The target is a corrinoid adenosyltransferase from the Terrabacteria group, possibly one domain of it: MPHYTRSGDDGSTTLWGGGRIPKDHPQPEAYGAIDEASAALGLGRALSTDPRTREIAIGIQRRLYLIMAELAVAPDKPVPDDFATSAEDVEELEAWASELESLAPPPQEFVLPGGSPGSAALDLARTTIRRAEREVVRLRGHGHPVNEETVRYLNRASSVLFDLARYEEQQAGVEAIRSRDSNPSSAARAAAQ

The starting design is a 63-residue minibinder: DKPDESYRLIIKLFKIYIKYADEDEDVYESFMSFLDFMFNGDPDEEEIIEYLKEILRELEERR

Predicted complex (target, then binder):
Amino acid sequence: MPHYTRSGDDGSTTLWGGGRIPKDHPQPEAYGAIDEASAALGLGRALSTDPRTREIAIGIQRRLYLIMAELAVAPDKPVPDDFATSAEDVEELEAWASELESLAPPPQEFVLPGGSPGSAALDLARTTIRRAEREVVRLRGHGHPVNEETVRYLNRASSVLFDLARYEEQQAGVEAIRSRDSNPSSAARAAAQ
Amino acid sequence: DKPDESYRLIIKLFKIYIKYADEDEDVYESFMSFLDFMFNGDPDEEEIIEYLKEILRELEERR
Repeated sequence: MPHYTRSGDDGSTTLWGGGRIPKDHPQPEAYGAIDEASAALGLGRALSTDPRTREIAIGIQRRLYLIMAELAVAPDKPVPDDFATSAEDVEELEAWASELESLAPPPQEFVLPGGSPGSAALDLARTTIRRAEREVVRLRGHGHPVNEETVRYLNRASSVLFDLARYEEQQAGVEAIRSRDSNPSSAARAAAQ
Repeated sequence: DKPDESYRLIIKLFKIYIKYADEDEDVYESFMSFLDFMFNGDPDEEEIIEYLKEILRELEERR
């Protein structure tokens, strides 16, 4: 059951293992951005029509929660190896990307998000993860210890989500929408009907 | 003193999660509830310790 307290009403939050900091500190900004990415990915998972999409989305969400926990730990406390992001976690993403690219080869042209409800949400998650990566890099710039595998993970996860969105569109039976339409009347004719 | 206790309890919960969450939905849900408490509840150290002692006791009784 979720708990609610009034401790945070003063505009501060507690680091894990001690201390309170302002909510606008780079540390809560970074794990807050991860939280947003997980929510967007959860929406994509919920709107998905394909079991493989859901499996990959769940796997990424679970790692994102461990990354949030890592980022919430007070800077003078170690992050145990048990939940630190590893090279093997990044390799898993690389394997997923290869699988998805084999099943749904990426288009050679730029793609507009929004082919299906699930793919639209996955593309939102992709852009949110890219922002979260920037927030983690910003946190490092403020002197906070940052696991470099976490940065690699976020970078690679955005690539996987691009592939996953294209895969989801293929499974939903829709074509990717090109950023340049070589025949601009196709969508307009359909809408006019 | 209290920050060290909260840290040790947090780590204990994470170790249970890593080991069992894939196979035990109650472990997964307890961990998710803890995250919600931490990120949305904004607890102080004593609140964290009390919460963790309760859920860890509950999880250990089931094992």

The site combines a helical surface, carrying the target's Arg62, Tyr65, Leu66 and Phe83, with loops and short strands that include its Thr5, Trp16 and Lys77. The binder's first two helices lay mostly nonpolar side chains against this site, while the following loop and third helix add polar contacts. All structures and changes in binding described here come from computation, not experiment. Each variant is made from, and compared with, the best design so far, called the parent.

The first variant combines F39M and E45S, and predicted binding is essentially unchanged. The binder's Phe39 rests against the target's Trp16, Tyr31, Met68 and Ala72, whereas methionine keeps only Tyr31 and Met68. Ser45 gives up the glutamate's hydrogen bond to the backbone of target Gly18. A flexible nonpolar side chain apparently suffices at 39, but the parent stays.

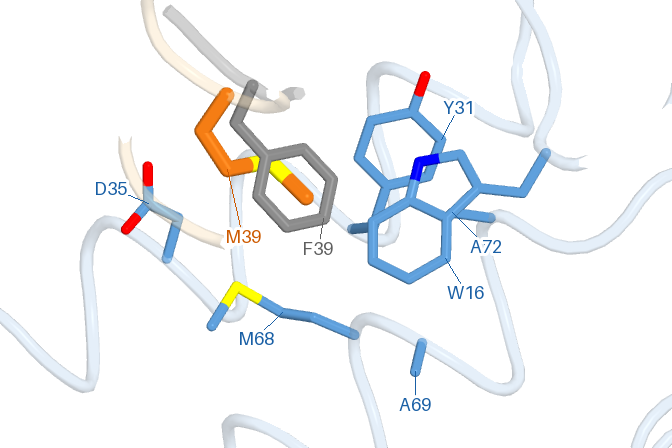
F39M near target Trp16, Tyr31, Met68 and Ala72, with the old side chain gray, the new one orange and target residues blue. Here and below, any dashes link polar atoms that lie close in one sampled model; the discussion ignores those that don't recur across predictions.

Y17R with E45Y is predicted to weaken binding. The variant cannot be placed reliably, so its contacts are unknown. In the parent, Tyr17 lies against target Leu66, a nonpolar neighbor that may suit a charged arginine poorly, although Tyr45 could also contribute.

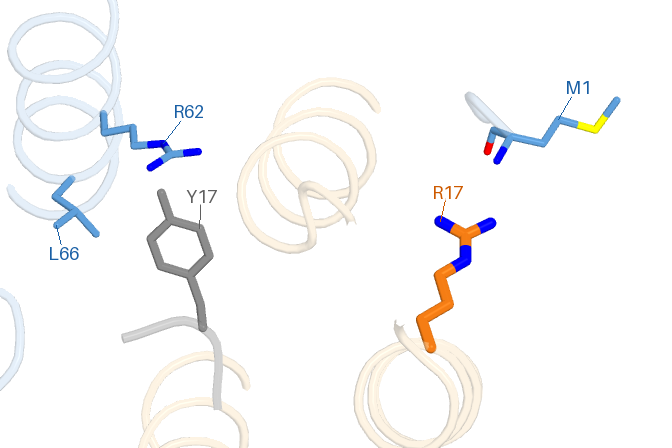
Y17R, overlaid on the parent's pose, near target Arg62 and Leu66.

When P3D is paired with Y17K, the modelled interaction gets weaker, again with no dependable pose. Aspartate puts a charge where Pro3 touched target Gly18, and lysine replaces the ring beside target Leu66. Two different positive side chains at 17 have now accompanied a loss, which suggests, without proving, that the ring matters.

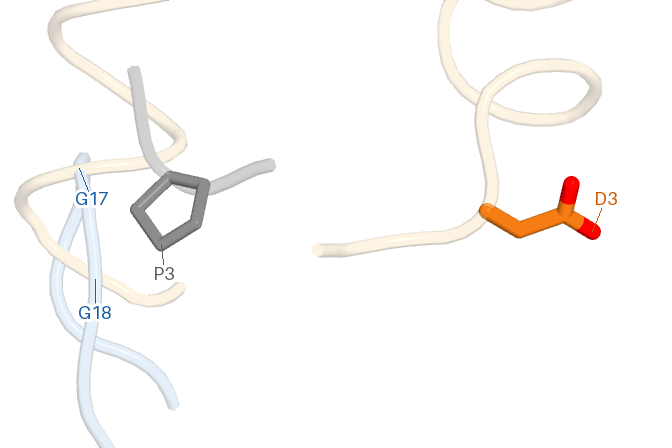
P3D, overlaid on the parent's pose, near target Gly17 and Gly18.

The combination of P3A and G41S greatly improves predicted binding. Ala3 sits against target Gly17 instead of Gly18. Ser41 retains glycine's backbone hydrogen bond to target Thr5, and its hydroxyl adds one to the backbone of target His3. Contacts also shift elsewhere: binder Tyr17 reaches target Phe83, binder Tyr28 hydrogen-bonds to target Arg62, and binder Phe14 trades target Leu66 and Ala69 for Val73. The gain may reflect this resettling as well as the new bond, and neither mutation can take sole credit. This variant becomes the parent.

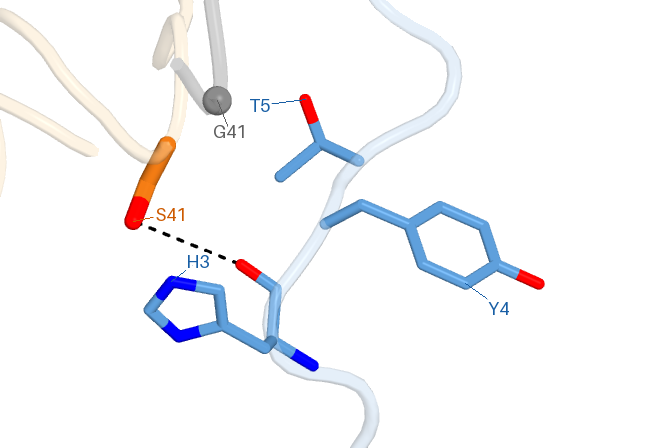
G41S beside target His3, Tyr4 and Thr5.

With F39Y and S41L, the modelled interaction gets much weaker. Tyr39 forms a hydrogen bond to the backbone of target Ala69 but loses the phenylalanine's contacts with target Tyr31 and Ala72. Leu41 leans on target His3 and Tyr4 yet cannot make serine's side-chain bond. A hydroxyl may be awkward in the largely nonpolar pocket around 39, or leucine too bulky for the loop.

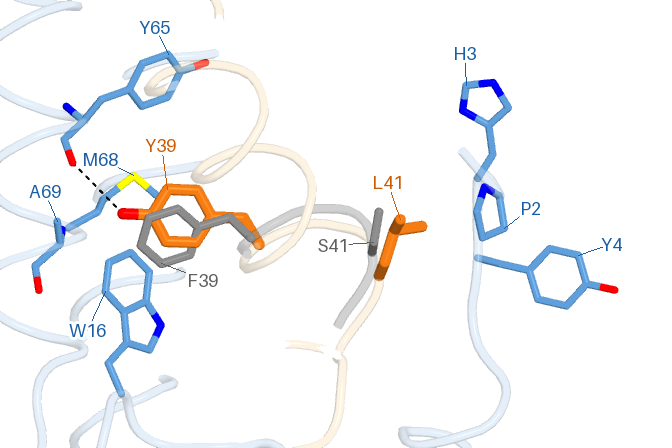
F39Y and S41L among target His3, Tyr4, Trp16, Met68 and Ala69.

Predicted binding falls sharply for Y17W together with I18W. Both original side chains touch target Phe83, and neither tryptophan does, although Trp17 keeps target Leu66 and Trp18 hydrogen-bonds to target Asp82. The binder's Phe14 also leaves target Trp16 and Val73. Two large rings side by side probably disturb the fit of the first helix.

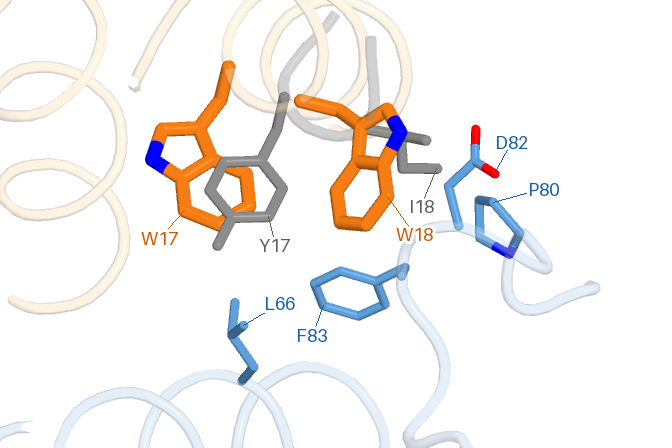
Y17W and I18W near target Leu66, Asp82 and Phe83.

M38A and N40H leave predicted binding about where it was. Alanine still touches target Trp16, as methionine did, and His40, like the asparagine, only grazes the target around His3. Methionine's length seems dispensable here, but the parent is retained.

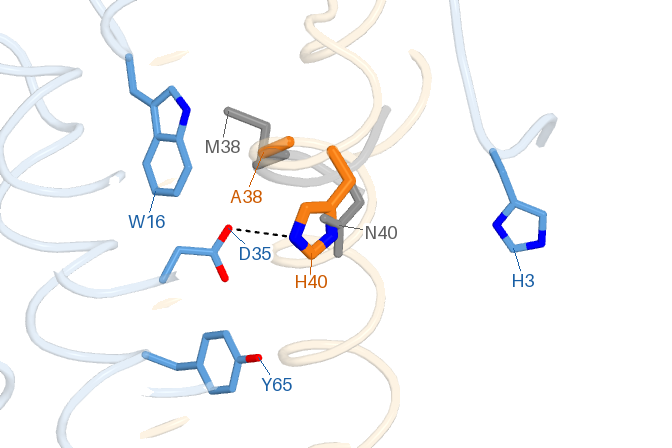
M38A and N40H near target His3, Trp16, Asp35 and Tyr65.

A variant carrying F31P and L35E is predicted to weaken binding severely, and its position on the target is uncertain. In the parent, Phe31 covers target Leu66 and Phe83, while Leu35 contacts target Trp16 and Tyr65. Proline tends to break a helix, and glutamate brings a charge to an aromatic surface, so either could be responsible.

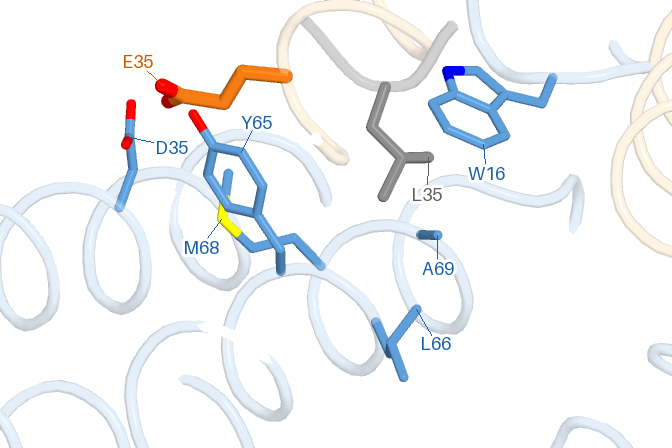
L35E, overlaid on the parent's pose, near target Trp16, Tyr65 and Leu66.

For I18V plus F31Y, predicted binding is reduced. Val18 still meets target Asp82 and Phe83, and the binder's new Tyr31 still meets target Leu66 and Phe83. The contacts do not explain the loss, though looser packing by valine or a partly buried hydroxyl is possible.

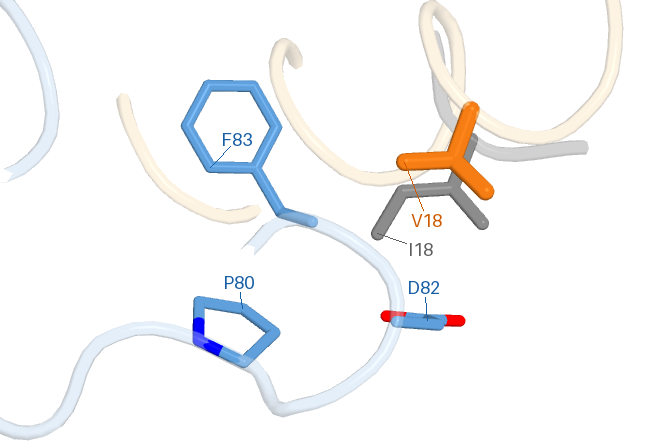
I18V beside target Pro80, Asp82 and Phe83.

Introducing Y28F and M32F makes the modelled interaction stronger. Phe28 loses the tyrosine's hydrogen bond to target Arg62 but stays against that side chain. Met32 only brushed target Tyr65 and Leu66, whereas Phe32 packs against Arg62 and Leu66. Aromatic rings suit both leucine and the long, flat-tipped arginine, so better coverage plausibly outweighs the lost bond. Both mutations pass into the new parent.

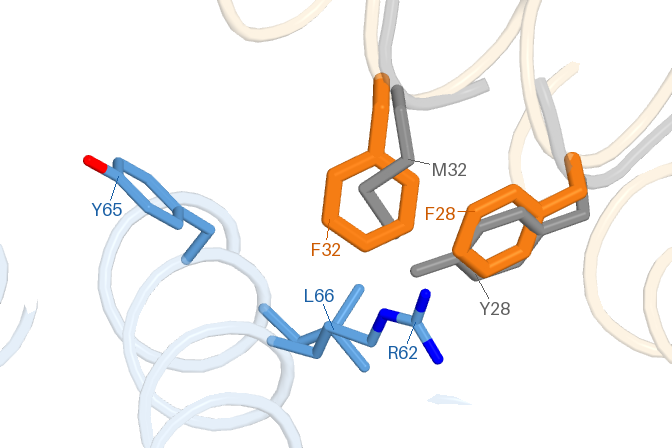
Y28F and M32F near target Arg62, Tyr65 and Leu66.

Y7F and I18K together reduce predicted binding. Without its hydroxyl, binder residue 7 loses a hydrogen bond to the backbone of target Pro78 and moves toward target Trp16 and Gly17. Lys18 touches target Asp82 without forming a salt bridge, and gives up target Phe83. Binder Tyr17 and Phe32 also lose target Leu66. Either the missing bond or the poorer nonpolar packing could account for the result.

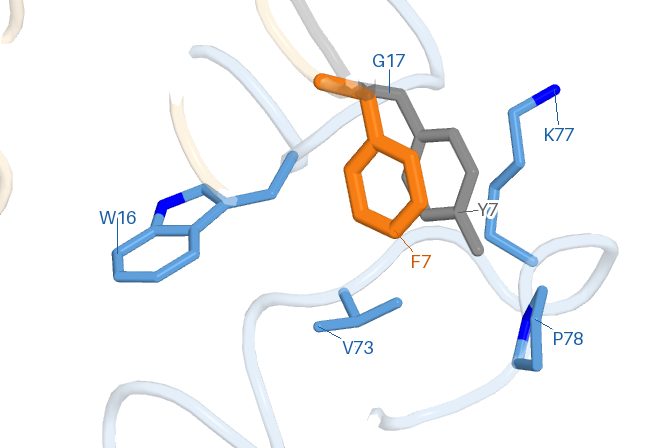
Y7F among target Trp16, Gly17, Val73, Lys77 and Pro78.

The pair F31L and E54K is predicted to weaken binding substantially. Leu31 touches target Tyr65 instead of spanning Leu66 and Phe83, and binder Phe14 and Tyr17 rearrange their contacts. Residue 54 has no lasting contact with the target in either form. Loss of the ring at 31 is thus the likelier cause, though an indirect effect of reversing the charge remains possible.

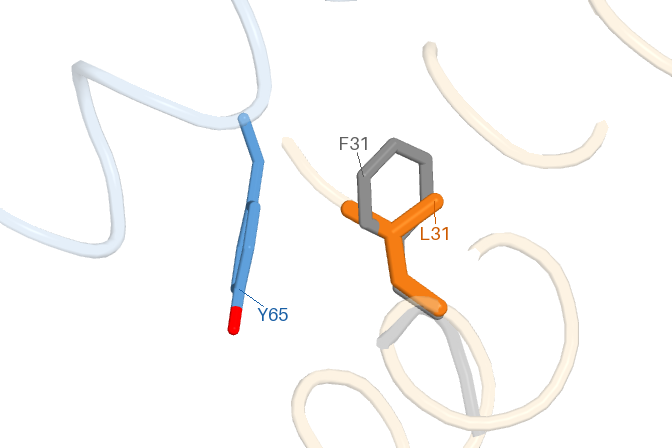
F31L near target Tyr65, with the parent overlaid on the variant's pose.

With Y7N and M38L, predicted binding is greatly reduced, and no trustworthy pose emerges. Asparagine is probably too small to reproduce Tyr7's packing against target Val73, Lys77 and Pro78. The earlier tolerance of alanine at 38 points toward Y7N, but a branched leucine might fit differently against target Trp16.

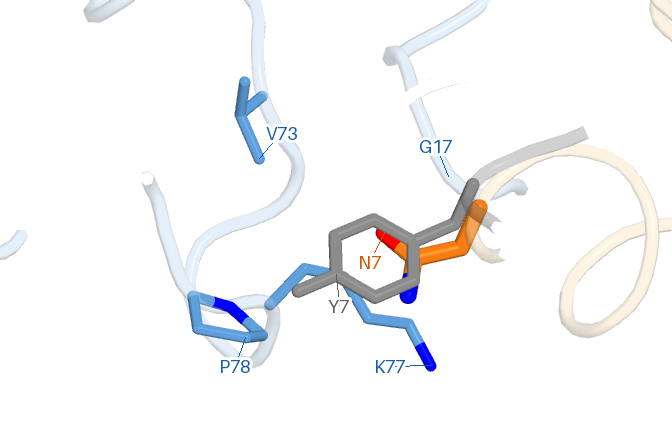
Y7N near target Gly17, Val73, Lys77 and Pro78.

E45D combined with E47F makes little difference to the modelled interaction. The shorter Asp45 loses a hydrogen bond to the backbone of target Gly19, and Phe47 abandons target Thr5 and Ser7, barely reaching Met1. Binder Asp42 loses its salt bridge to target Lys23 but gains a backbone bond to Ser7. These polar contacts appear exchangeable, and the parent stands.

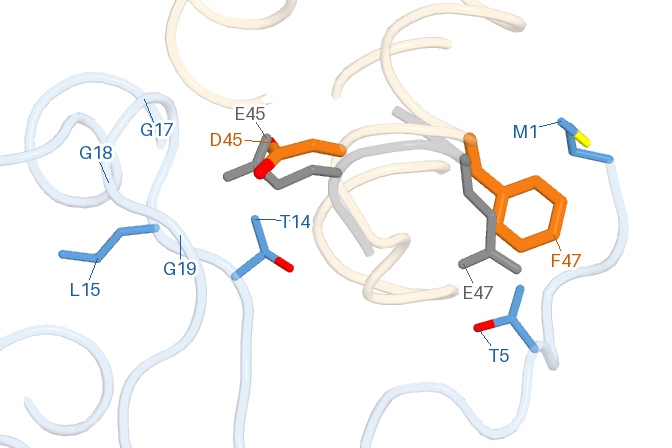
E45D and E47F near target Met1, Thr5, Thr14 and Gly19.

The modelled interaction becomes far weaker with F32I and D44E. Ile32 contacts target Tyr65 in place of Arg62 and Leu66, while Glu44 settles against target Ser7, which aspartate only skimmed. This fits the idea that the ring at 32 covers a surface that methionine and isoleucine both miss, although D44E is not tested alone.

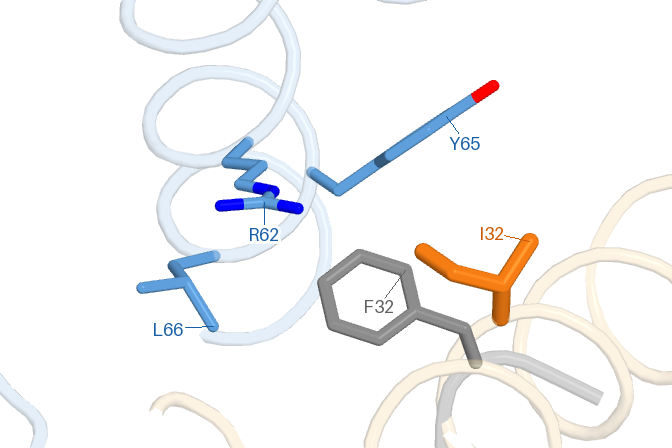
F32I near target Arg62, Tyr65 and Leu66.

Y17S with S41E brings a large drop in predicted binding. Ser17 makes no stable contact where tyrosine bridged target Leu66 and Phe83, and binder Phe32 also loses Leu66. Glu41 keeps the backbone bond to target Thr5, but neighboring binder Asp42 loses its own. A gap at 17 and a larger side chain in the loop could both contribute.

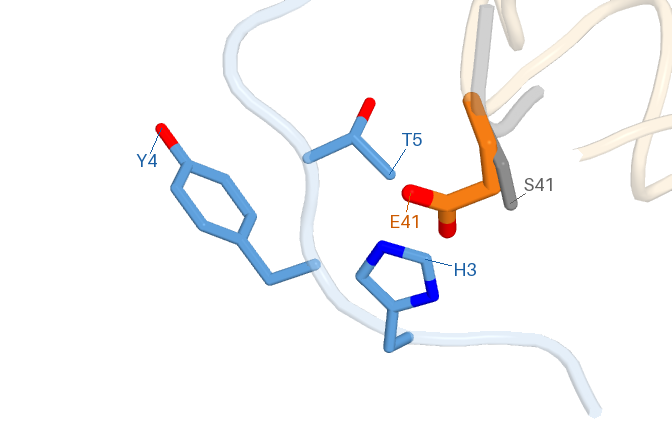
S41E beside target His3, Tyr4 and Thr5.

The best design overall carries P3A, Y28F, M32F and G41S, and is predicted to bind far more strongly than the starting design, with a confidently modelled interface: DKADESYRLIIKLFKIYIKYADEDEDVFESFFSFLDFMFNSDPDEEEIIEYLKEILRELEERR

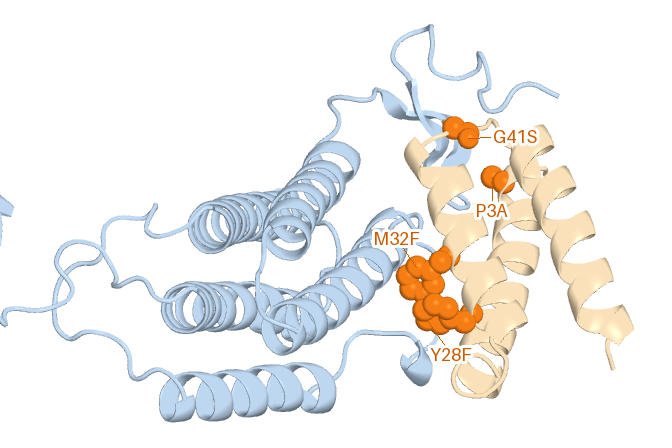
The final complex, with the target pale blue, the binder pale orange and side chains that differ from the start shown as orange spheres.

The predictions favor a binder that covers the target's Arg62, Leu66 and Phe83 with closely fitted, mostly aromatic side chains: Tyr17, Ile18, and phenylalanine at 28, 31 and 32. Around target Trp16 they favor nonpolar residues, with Phe14, Leu35 and Phe39 in the best design, while methionine is tolerated at 39 and alanine at 38. Tyr7 supplies both a ring and a hydroxyl for the target loop at Pro78. Small residues suit positions 3 and 41, and the binder's loop at 41 to 43 hydrogen-bonds through its backbone to target Thr5, Thr14 and Arg20. Positions 40, 45 and 47 appear more forgiving.

Because the mutations come in pairs, each individual preference is an inference. With that caution, the predictions favor avoiding charges on the nonpolar face, proline within the second helix, paired tryptophans at 17 and 18, large residues at 41, added hydroxyls at 31 and 39, and loss of the rings at 7, 17, 31 and 32.